Researcher: The target is cytochrome c from Flavobacteriaceae: MDRGSKLYRKNCVVCHGKNGTGKGKRIPPLAQSDYLLNNIDKSIRGIKYGLKGEIMVNGVTYDKVMKPSGLTDPEITDIMNFILNSWDNTTETLITVETVKKVIKQ

The starting minibinder is: MNERRARAILARGRRVATEPDPEVREQAFELLMFQFRKMSAADQRELVGRLRSSPALKALAEAYRRYARERGLPLPSSGTEDRASRLLLREFGQ

In silico complex, binder last:
């Protein structure tokens, strides 16, 4: 959690906000996001390789391009575990470095 | 009590009790404590009550002591308030 919190502040806060609420209709929330919680593998892929195209988050459509993060598999692991367990998000899934390694570019 | 959070915490407890990889075990413990600390005192006591008949609670108390010792952190009774840690340690003695 502490490593993930620091990494989130450095790499994600500028777009997604300190509280994971996103920015209006341009940048989706991470807090209580049905997309995030139901698409963990796609969320990891987005951090590793970038996200393009239209997605729907809590009934709202978003189409902003997210660039690849440049983060390592261990760093992505720490960020994902922080995000999935922050802002009242909860999941039974534990992200390991092996989980992140298995996610490949489409 | 939020049952989704309770289920996640219980799953983390089982992972702490059974996971052979110490890094994965510590991750599961840290995530459990993070979620558990957010619960009200009443919900914390209720969840510990559910865990009392389970080896997971003993494993969690042992994991907390190991975590604190390795980092030189004070125990919960040292004046730094951590209700969750004190509850876990009290339930299993030491």
């Amino acid at each position: 959690m502490d490593r993930g919190s620091k990494l989130y502040r450095k790499n994600c806060v500028v777009c997604h906000g300190k509280n994971g609420t996103g920015k209006g209709k341009r940048i989706p929330p991470l807090a209580q996001s049905d997309y995030l919680l139901n698409n963990i593998d796609k969320s990891i892929r987005g951090i590793k390789y970038g996200l393009k195209g239209e997605i729907m988050v809590n009934g709202v459509t978003y189409d902003k391009v997210m660039k690849p993060s440049g983060l390592t598999d261990p760093e992505i692991t720490d960020i994902m575990n922080f995000i999935l367990n922050s802002w009242d998000n909860t999941t039974e899934t534990l992200i390991t470095v092996e989980t992140v390694k298995k996610v490949i570019k489409q | 009590m939020n049952e989704r959070r309770a289920r996640a915490i219980l799953a983390r407890g089982r992972r702490v009790a059974t996971e052979p990889d110490p890094e994965v075990r510590e991750q599961a413990f840290e995530l459990l404590m993070f979620q558990f600390r957010k619960m009200s005192a009443a919900d914390q006591r209720e969840l510990v009550g559910r865990l009392r008949s389970s080896p997971a609670l003993k494993a969690l108390a042992e994991a907390y002591r190991r975590y604190a010792r390795e980092r030189g952190l004070p125990l919960p009774s040292s004046g730094t308030e951590d209700r969750a840690s004190r509850l876990l340690l009290r339930e299993f003695g030491q």

Modeller: All structures and outcomes here are computed predictions, untested by experiment.

Researcher: The first mutant has A11R and F34V. Binder A11 rests against target E92, and F34 against target M1 and N85. How is the favourability of binding affected?

Modeller: It is predicted to fall sharply, so the starting design remains the incumbent. No reliable bound arrangement emerges. Valine may be too short to cover target M1, but the swaps cannot be judged separately.

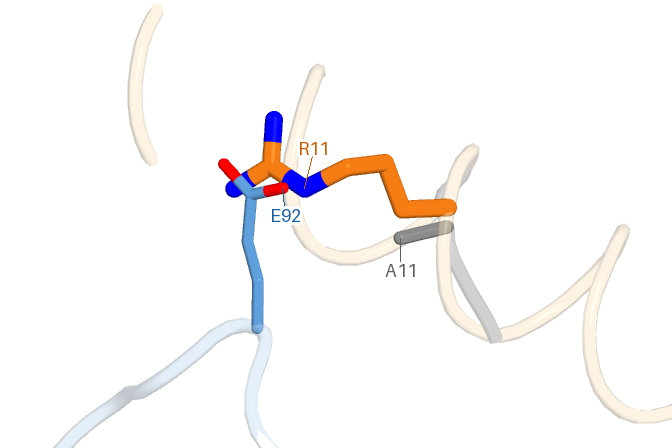
A11R overlaid on the incumbent's pose near target E92, with the old side chain gray, the new one orange and target residues blue. Each close-up shows one of several predicted models, with close polar atoms joined by dashes; the discussion ignores those that don't recur across predictions.

Researcher: Binder A8 grazes target T90 to E92, R15 and Q27 lean on target L94, and F34 covers target M1 and N85. Would A8F, R15K, Q27M and F34I compromise the hold?

Modeller: Yes, severely, according to the prediction. The binder has no convincing placement, perhaps because packing around target L94 and M1 changes simultaneously.

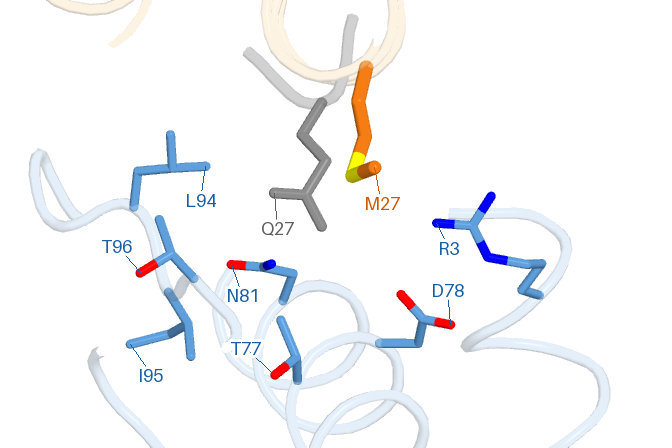
Q27M overlaid on the incumbent's pose near target D78, N81 and L94.

Researcher: Assume A11K, R12N and F34L are introduced. Binder R12 hydrogen-bonds to the target backbone from T91 to T93, while A11 meets target E92 and F34 meets target M1 and N85. Is binding predicted to drop?

Modeller: No, it is predicted to stay about level, and the incumbent stays. K11 forms a salt bridge with target E92 and L34 keeps target M1, but N12 only brushes target L94. Binder R5 trades its bridge to target D88 for a hydrogen bond to T90. Binder A8 and R15 engage target E92, while L31 leaves target M1. Gains plausibly offset losses.

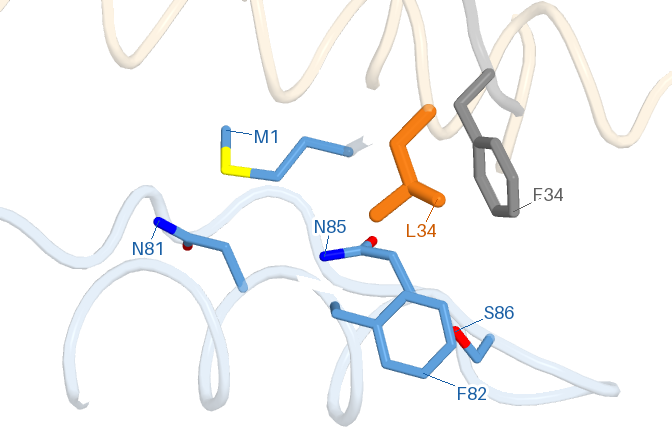
F34L beside target M1, N81 and N85.

Researcher: Binder R15 touches target L94, and L31 sits against target M1, N81 and L94. Up, down or flat: binding after R15L and L31K?

Modeller: Far down in the prediction, with no dependable pose. Placing a charged lysine against methionine and leucine could be costly, though R15L may contribute.

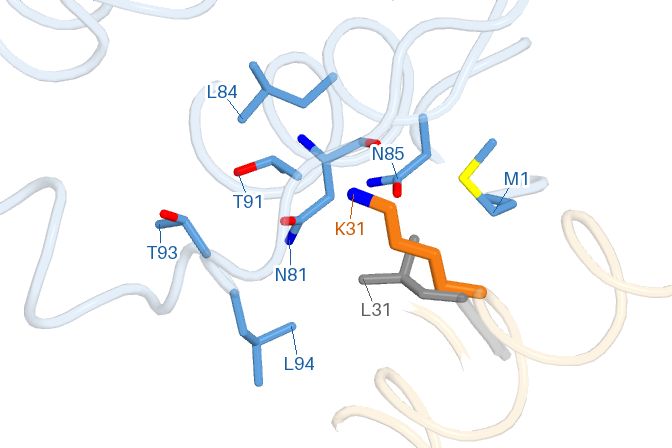
L31K overlaid on the incumbent's pose near target M1, N81 and L94.

Researcher: In the binder's first helix, A8 skims target T90 to E92, R12 bonds to the target backbone, and R15 meets target L94. How do A8L, R12K and R15Q change affinity?

Modeller: They greatly lower predicted affinity and leave the docking uncertain. One possible cause is that lysine cannot reproduce arginine's spread of hydrogen bonds.

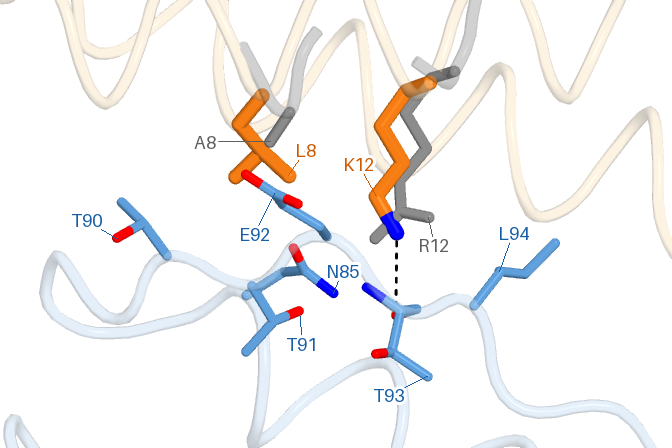
R12K and A8L with target N85 and T90 to L94.

Researcher: Binder R5 pairs with target D88, V24 touches target T96, Q35 bonds to target N85's backbone, and K38 grazes target N85 to D88. How does the R5I, V24Q, Q35K and K38Q mutant compare with the incumbent?

Modeller: Its computed affinity falls short, and its placement is unresolved. Isoleucine cannot make the salt bridge to target D88, which may be part of the cost.

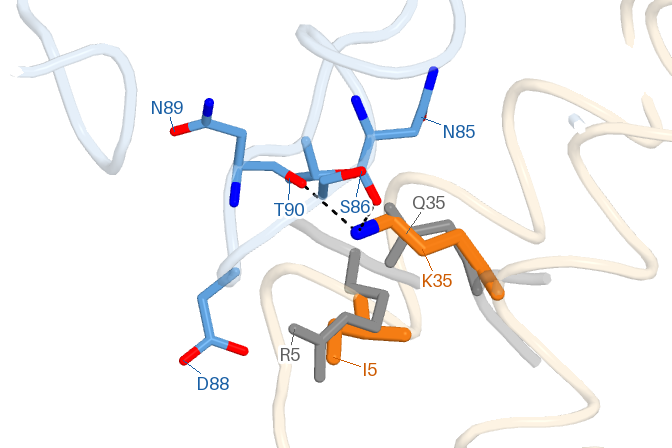
Q35K and R5I with target N85, D88 and T90.

Researcher: Binder R12 bonds to the backbone of target T91 to T93, Q27 rests on target L94, and K38 lies at the edge of target N85 to D88. What do R12Y, Q27R and K38E do to the favourability of binding?

Modeller: It rises greatly in the prediction, and this mutant becomes the incumbent. Y12 keeps backbone hydrogen bonds to target T91 and T93, adds a bond to N85 and lies against L94. R27 forms a salt bridge with target D78, despite the positive target R3 nearby. E38 makes no lasting contact. Tyrosine's combination of ring packing and hydrogen bonding probably helps, as may the new charge pair, but neither is tested alone.

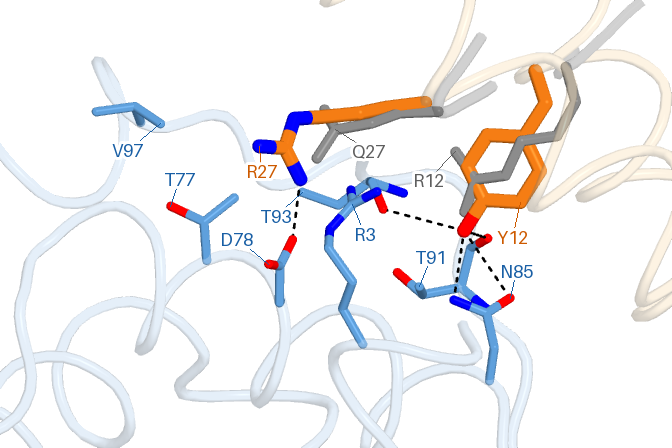
R12Y and Q27R with target R3, D78, N85, T91 and T93.

Researcher: Binder A8 lightly meets target T90 to E92, and L31 now contacts target M1 and N81. Would A8F with L31Q loosen the hold?

Modeller: Yes, the modelled hold is far weaker, with no trustworthy pose. Phenylalanine may crowd the target loop, and glutamine may suit target M1 less than leucine does.

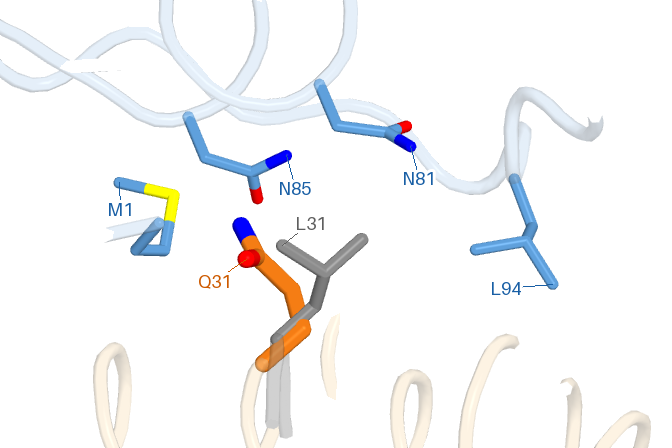
L31Q overlaid on the incumbent's pose near target M1 and N81.

Researcher: Suppose V24Y, E30D and L31F enter the binder's second helix. V24 touches target T96, E30 skims target M1 and R3, and L31 meets target M1 and N81. Does predicted binding drop?

Modeller: Yes, a steep drop is predicted, and no clear complex forms. The aromatic rings may be too bulky, so hydrophobicity alone may not suffice at binder position 31.

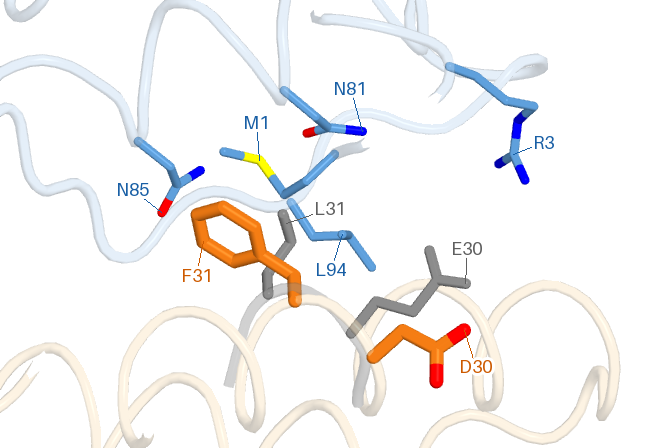
L31F and E30D overlaid on the incumbent's pose near target M1, R3 and N81.

Researcher: Binder A11 touches target E92, R27 pairs with target D78, E30 grazes target M1 and R3, and F34 covers target M1 and N85. Is binding up, down or flat after A11Y, R27Y, E30A and F34L?

Modeller: Down, as modelled. Y11 lies along target E92 to L94 and bonds to L94's backbone, while L34 keeps both partners. Y27 touches target N81 but offers D78 a hydrogen bond in place of a salt bridge. Binder Y12 and Q35 lose their backbone bonds to target T91 and N85, respectively. These polar losses may outweigh the added packing.

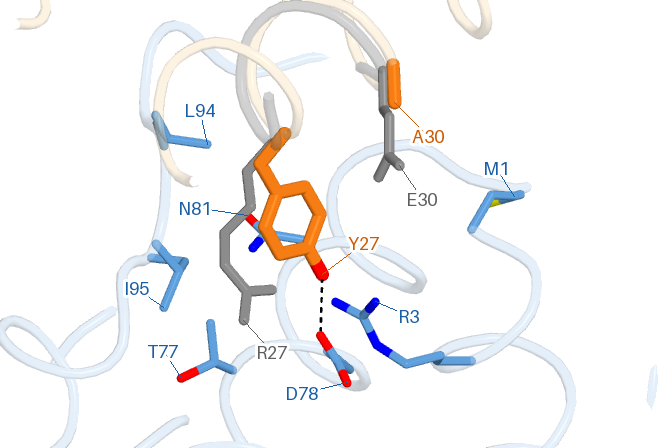
R27Y and E30A with target M1, R3, D78 and N81.

Researcher: Neither binder P20, in a loop, nor L32, in the second helix, has a persistent target contact. How do P20T and L32G change affinity?

Modeller: They raise predicted affinity, and both carry forward. Neither new residue engages the target, although binder Y12 gains packing against target T93. The contacts do not really explain the improvement.

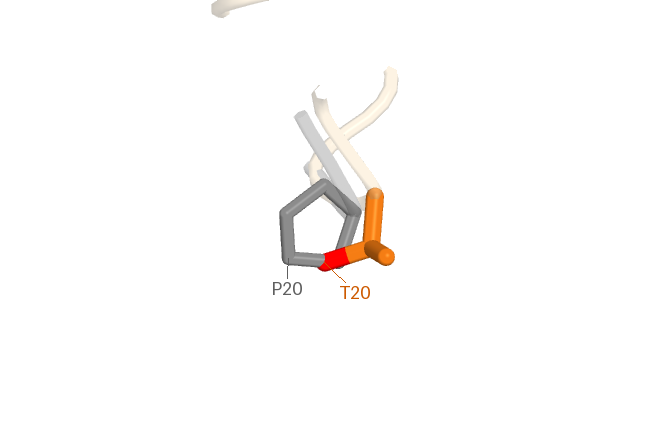
P20T, with no target residue close enough to draw.

Researcher: Binder Y12 engages target N85, T91, T93 and L94, E23 has no regular partner, and E30 brushes target M1 and R3. How does the Y12W, E23D and E30Q mutant compare with the incumbent?

Modeller: It falls far short in predicted affinity and has no settled pose. Tryptophan is larger and lacks tyrosine's hydroxyl, making it a plausible but unisolated cause.

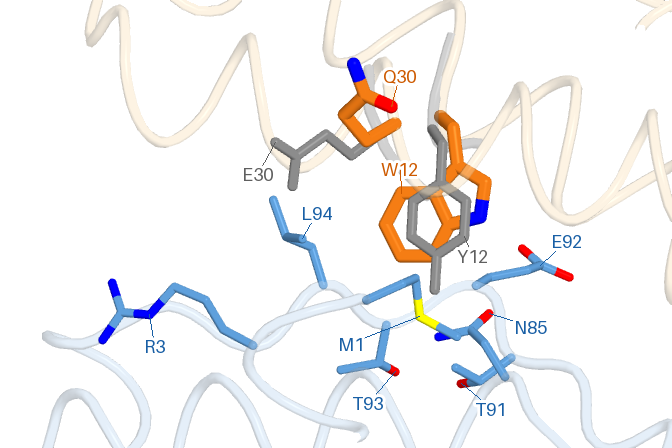
Y12W and E30Q with target M1, R3, N85 and T93.

Researcher: Binder R7 forms a salt bridge with target E92, R15 leans on target L94, and F34 meets target M1 and N85. How do R7Y, R15M and F34L affect the favourability of binding?

Modeller: It is expected to fall a long way, and the new contacts are uncertain. F34L appears in an earlier mutant that stays level, which tentatively points to the loss of the arginines.

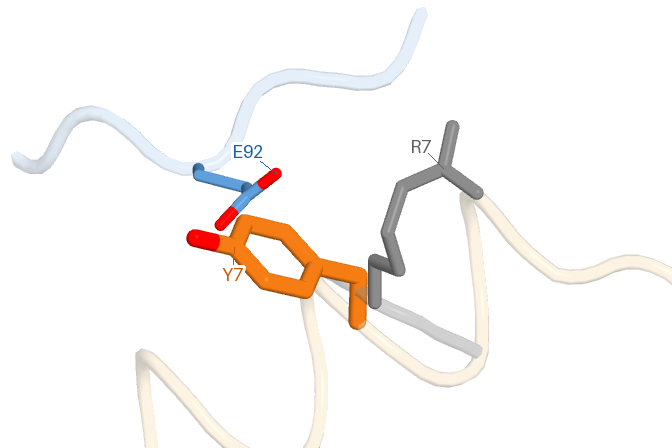
R7Y overlaid on the incumbent's pose near target E92.

Researcher: Binder R5 contacts target D88 and T90, and V24 contacts target T96. A8 just reaches target T90 to E92, and A28 just reaches target L94. Would R5I, A8V, V24I and A28L compromise the hold?

Modeller: Yes, the predicted loss is large, with no credible docking. Removing a salt bridge while enlarging small residues near the target may spoil the fit.

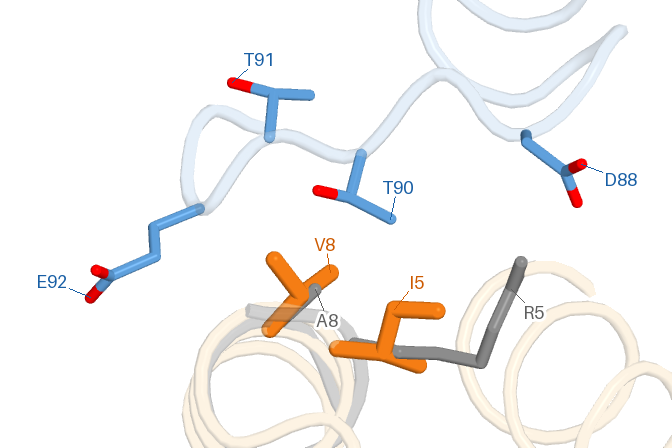
A8V and R5I overlaid on the incumbent's pose near target D88, T90 and E92.

Researcher: Assume Y12H, T20P and R52E are introduced. Binder Y12 contacts target N85, T91, T93 and L94, whereas T20 and the third helix's R52 lack stable target partners. Is binding predicted to drop?

Modeller: Yes, it is predicted to drop. H12 retains target T91 and L94 but loses N85 and T93. Binder L31 and Q35 pick up target L94 and T90 as binder R15 and R5 release them. Histidine's shorter reach may matter, though restoring proline could too.

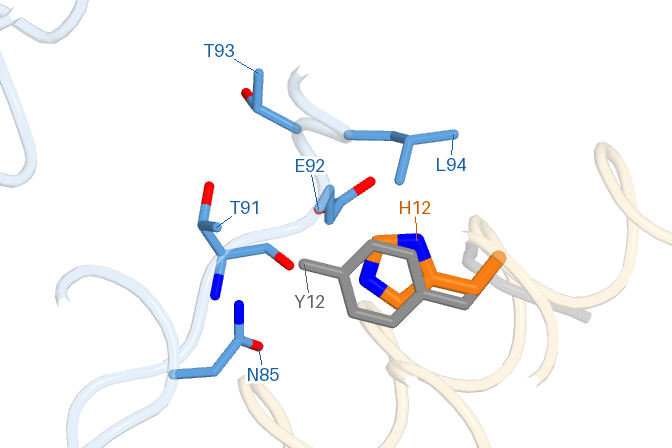
Y12H with target N85, T91, T93 and L94.

Researcher: Binder V24 rests on target T96. Binder E26 in the second helix, S77 in a loop and S85 in the fifth helix make no sustained contact. After V24D, E26R, S77D and S85T, is binding up, down or flat?

Modeller: Up, in the prediction, and all four swaps join the incumbent. D24 still touches target T96, D77 and T85 stay unengaged, and R26 sits near the like-charged target R3. Binder E23 gains a salt bridge with that arginine, and binder E19 and A28 settle against target L94, although Y12 loses its bond to target T91. The benefit may therefore come indirectly, through neighbouring residues.

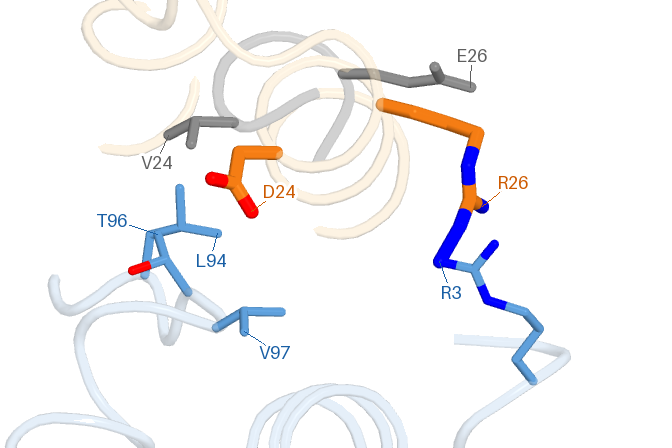
V24D and E26R with target R3, L94 and T96.

Researcher: Binder R5 pairs with target D88, E19 touches target L94, and L31 meets target M1, N81 and N85. How do R5Q, E19W and L31T change affinity?

Modeller: They lower computed affinity drastically, leaving no well-defined complex. Glutamine removes a charge and threonine offers less nonpolar surface, either of which could contribute.

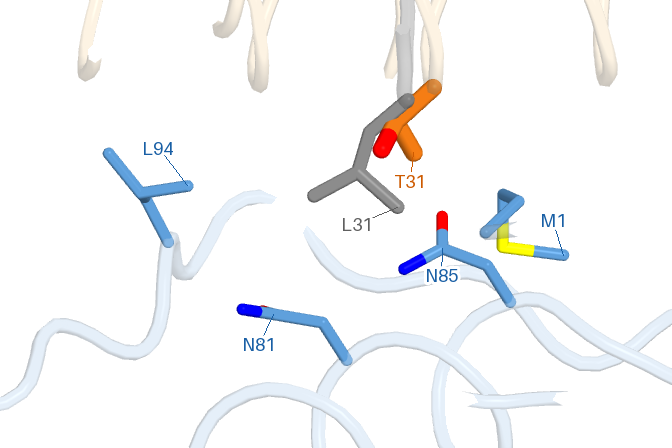
L31T overlaid on the incumbent's pose near target M1, N81 and N85.

Researcher: Which design is best overall?

Modeller: The one carrying R12Y, P20T, V24D, E26R, Q27R, L32G, K38E, S77D and S85T. It has a confidently modelled interface and is predicted to bind far better than the start: MNERRARAILAYGRRVATETDPEDRRRAFELGMFQFREMSAADQRELVGRLRSSPALKALAEAYRRYARERGLPLPDSGTEDRATRLLLREFGQ

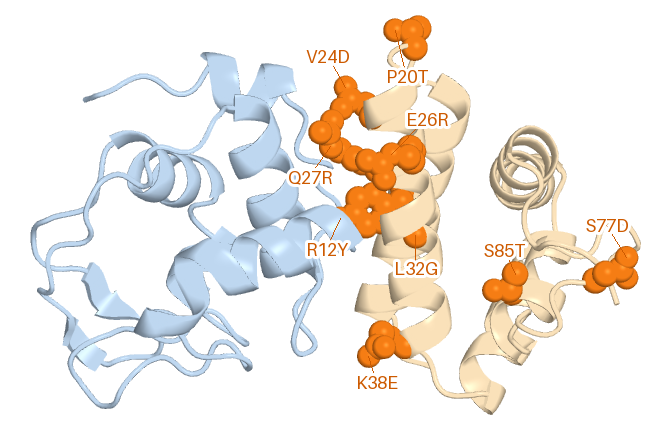
The final complex, with the target pale blue, the binder pale orange and side chains that differ from the start as orange spheres.

Researcher: What does this target want from a binder?

Modeller: The predictions favour hydrogen bonding and packing around target N85, T93 and L94, flanked by salt bridges. Tyrosine at binder position 12 reaches all three. Binder R15, E19 and A28 also surround target L94, hydrophobic L31 and F34 cover target M1, and polar Q35 bonds to target N85 and N89. Arginines at binder positions 5, 7 and 27 pair with target D88, E92 and D78, respectively, while acidic binder E23 pairs with target R3.

The predictions disfavour enlarging binder A8, replacing R5 or R15, exchanging Y12 for histidine or tryptophan, and making L31 charged, polar or aromatic. Every mutant combines swaps, so these are patterns rather than isolated effects. Nor is every retained swap necessarily useful: binder R26 sits near target R3 and E38 near target D88, like-charge pairings that may simply be tolerated.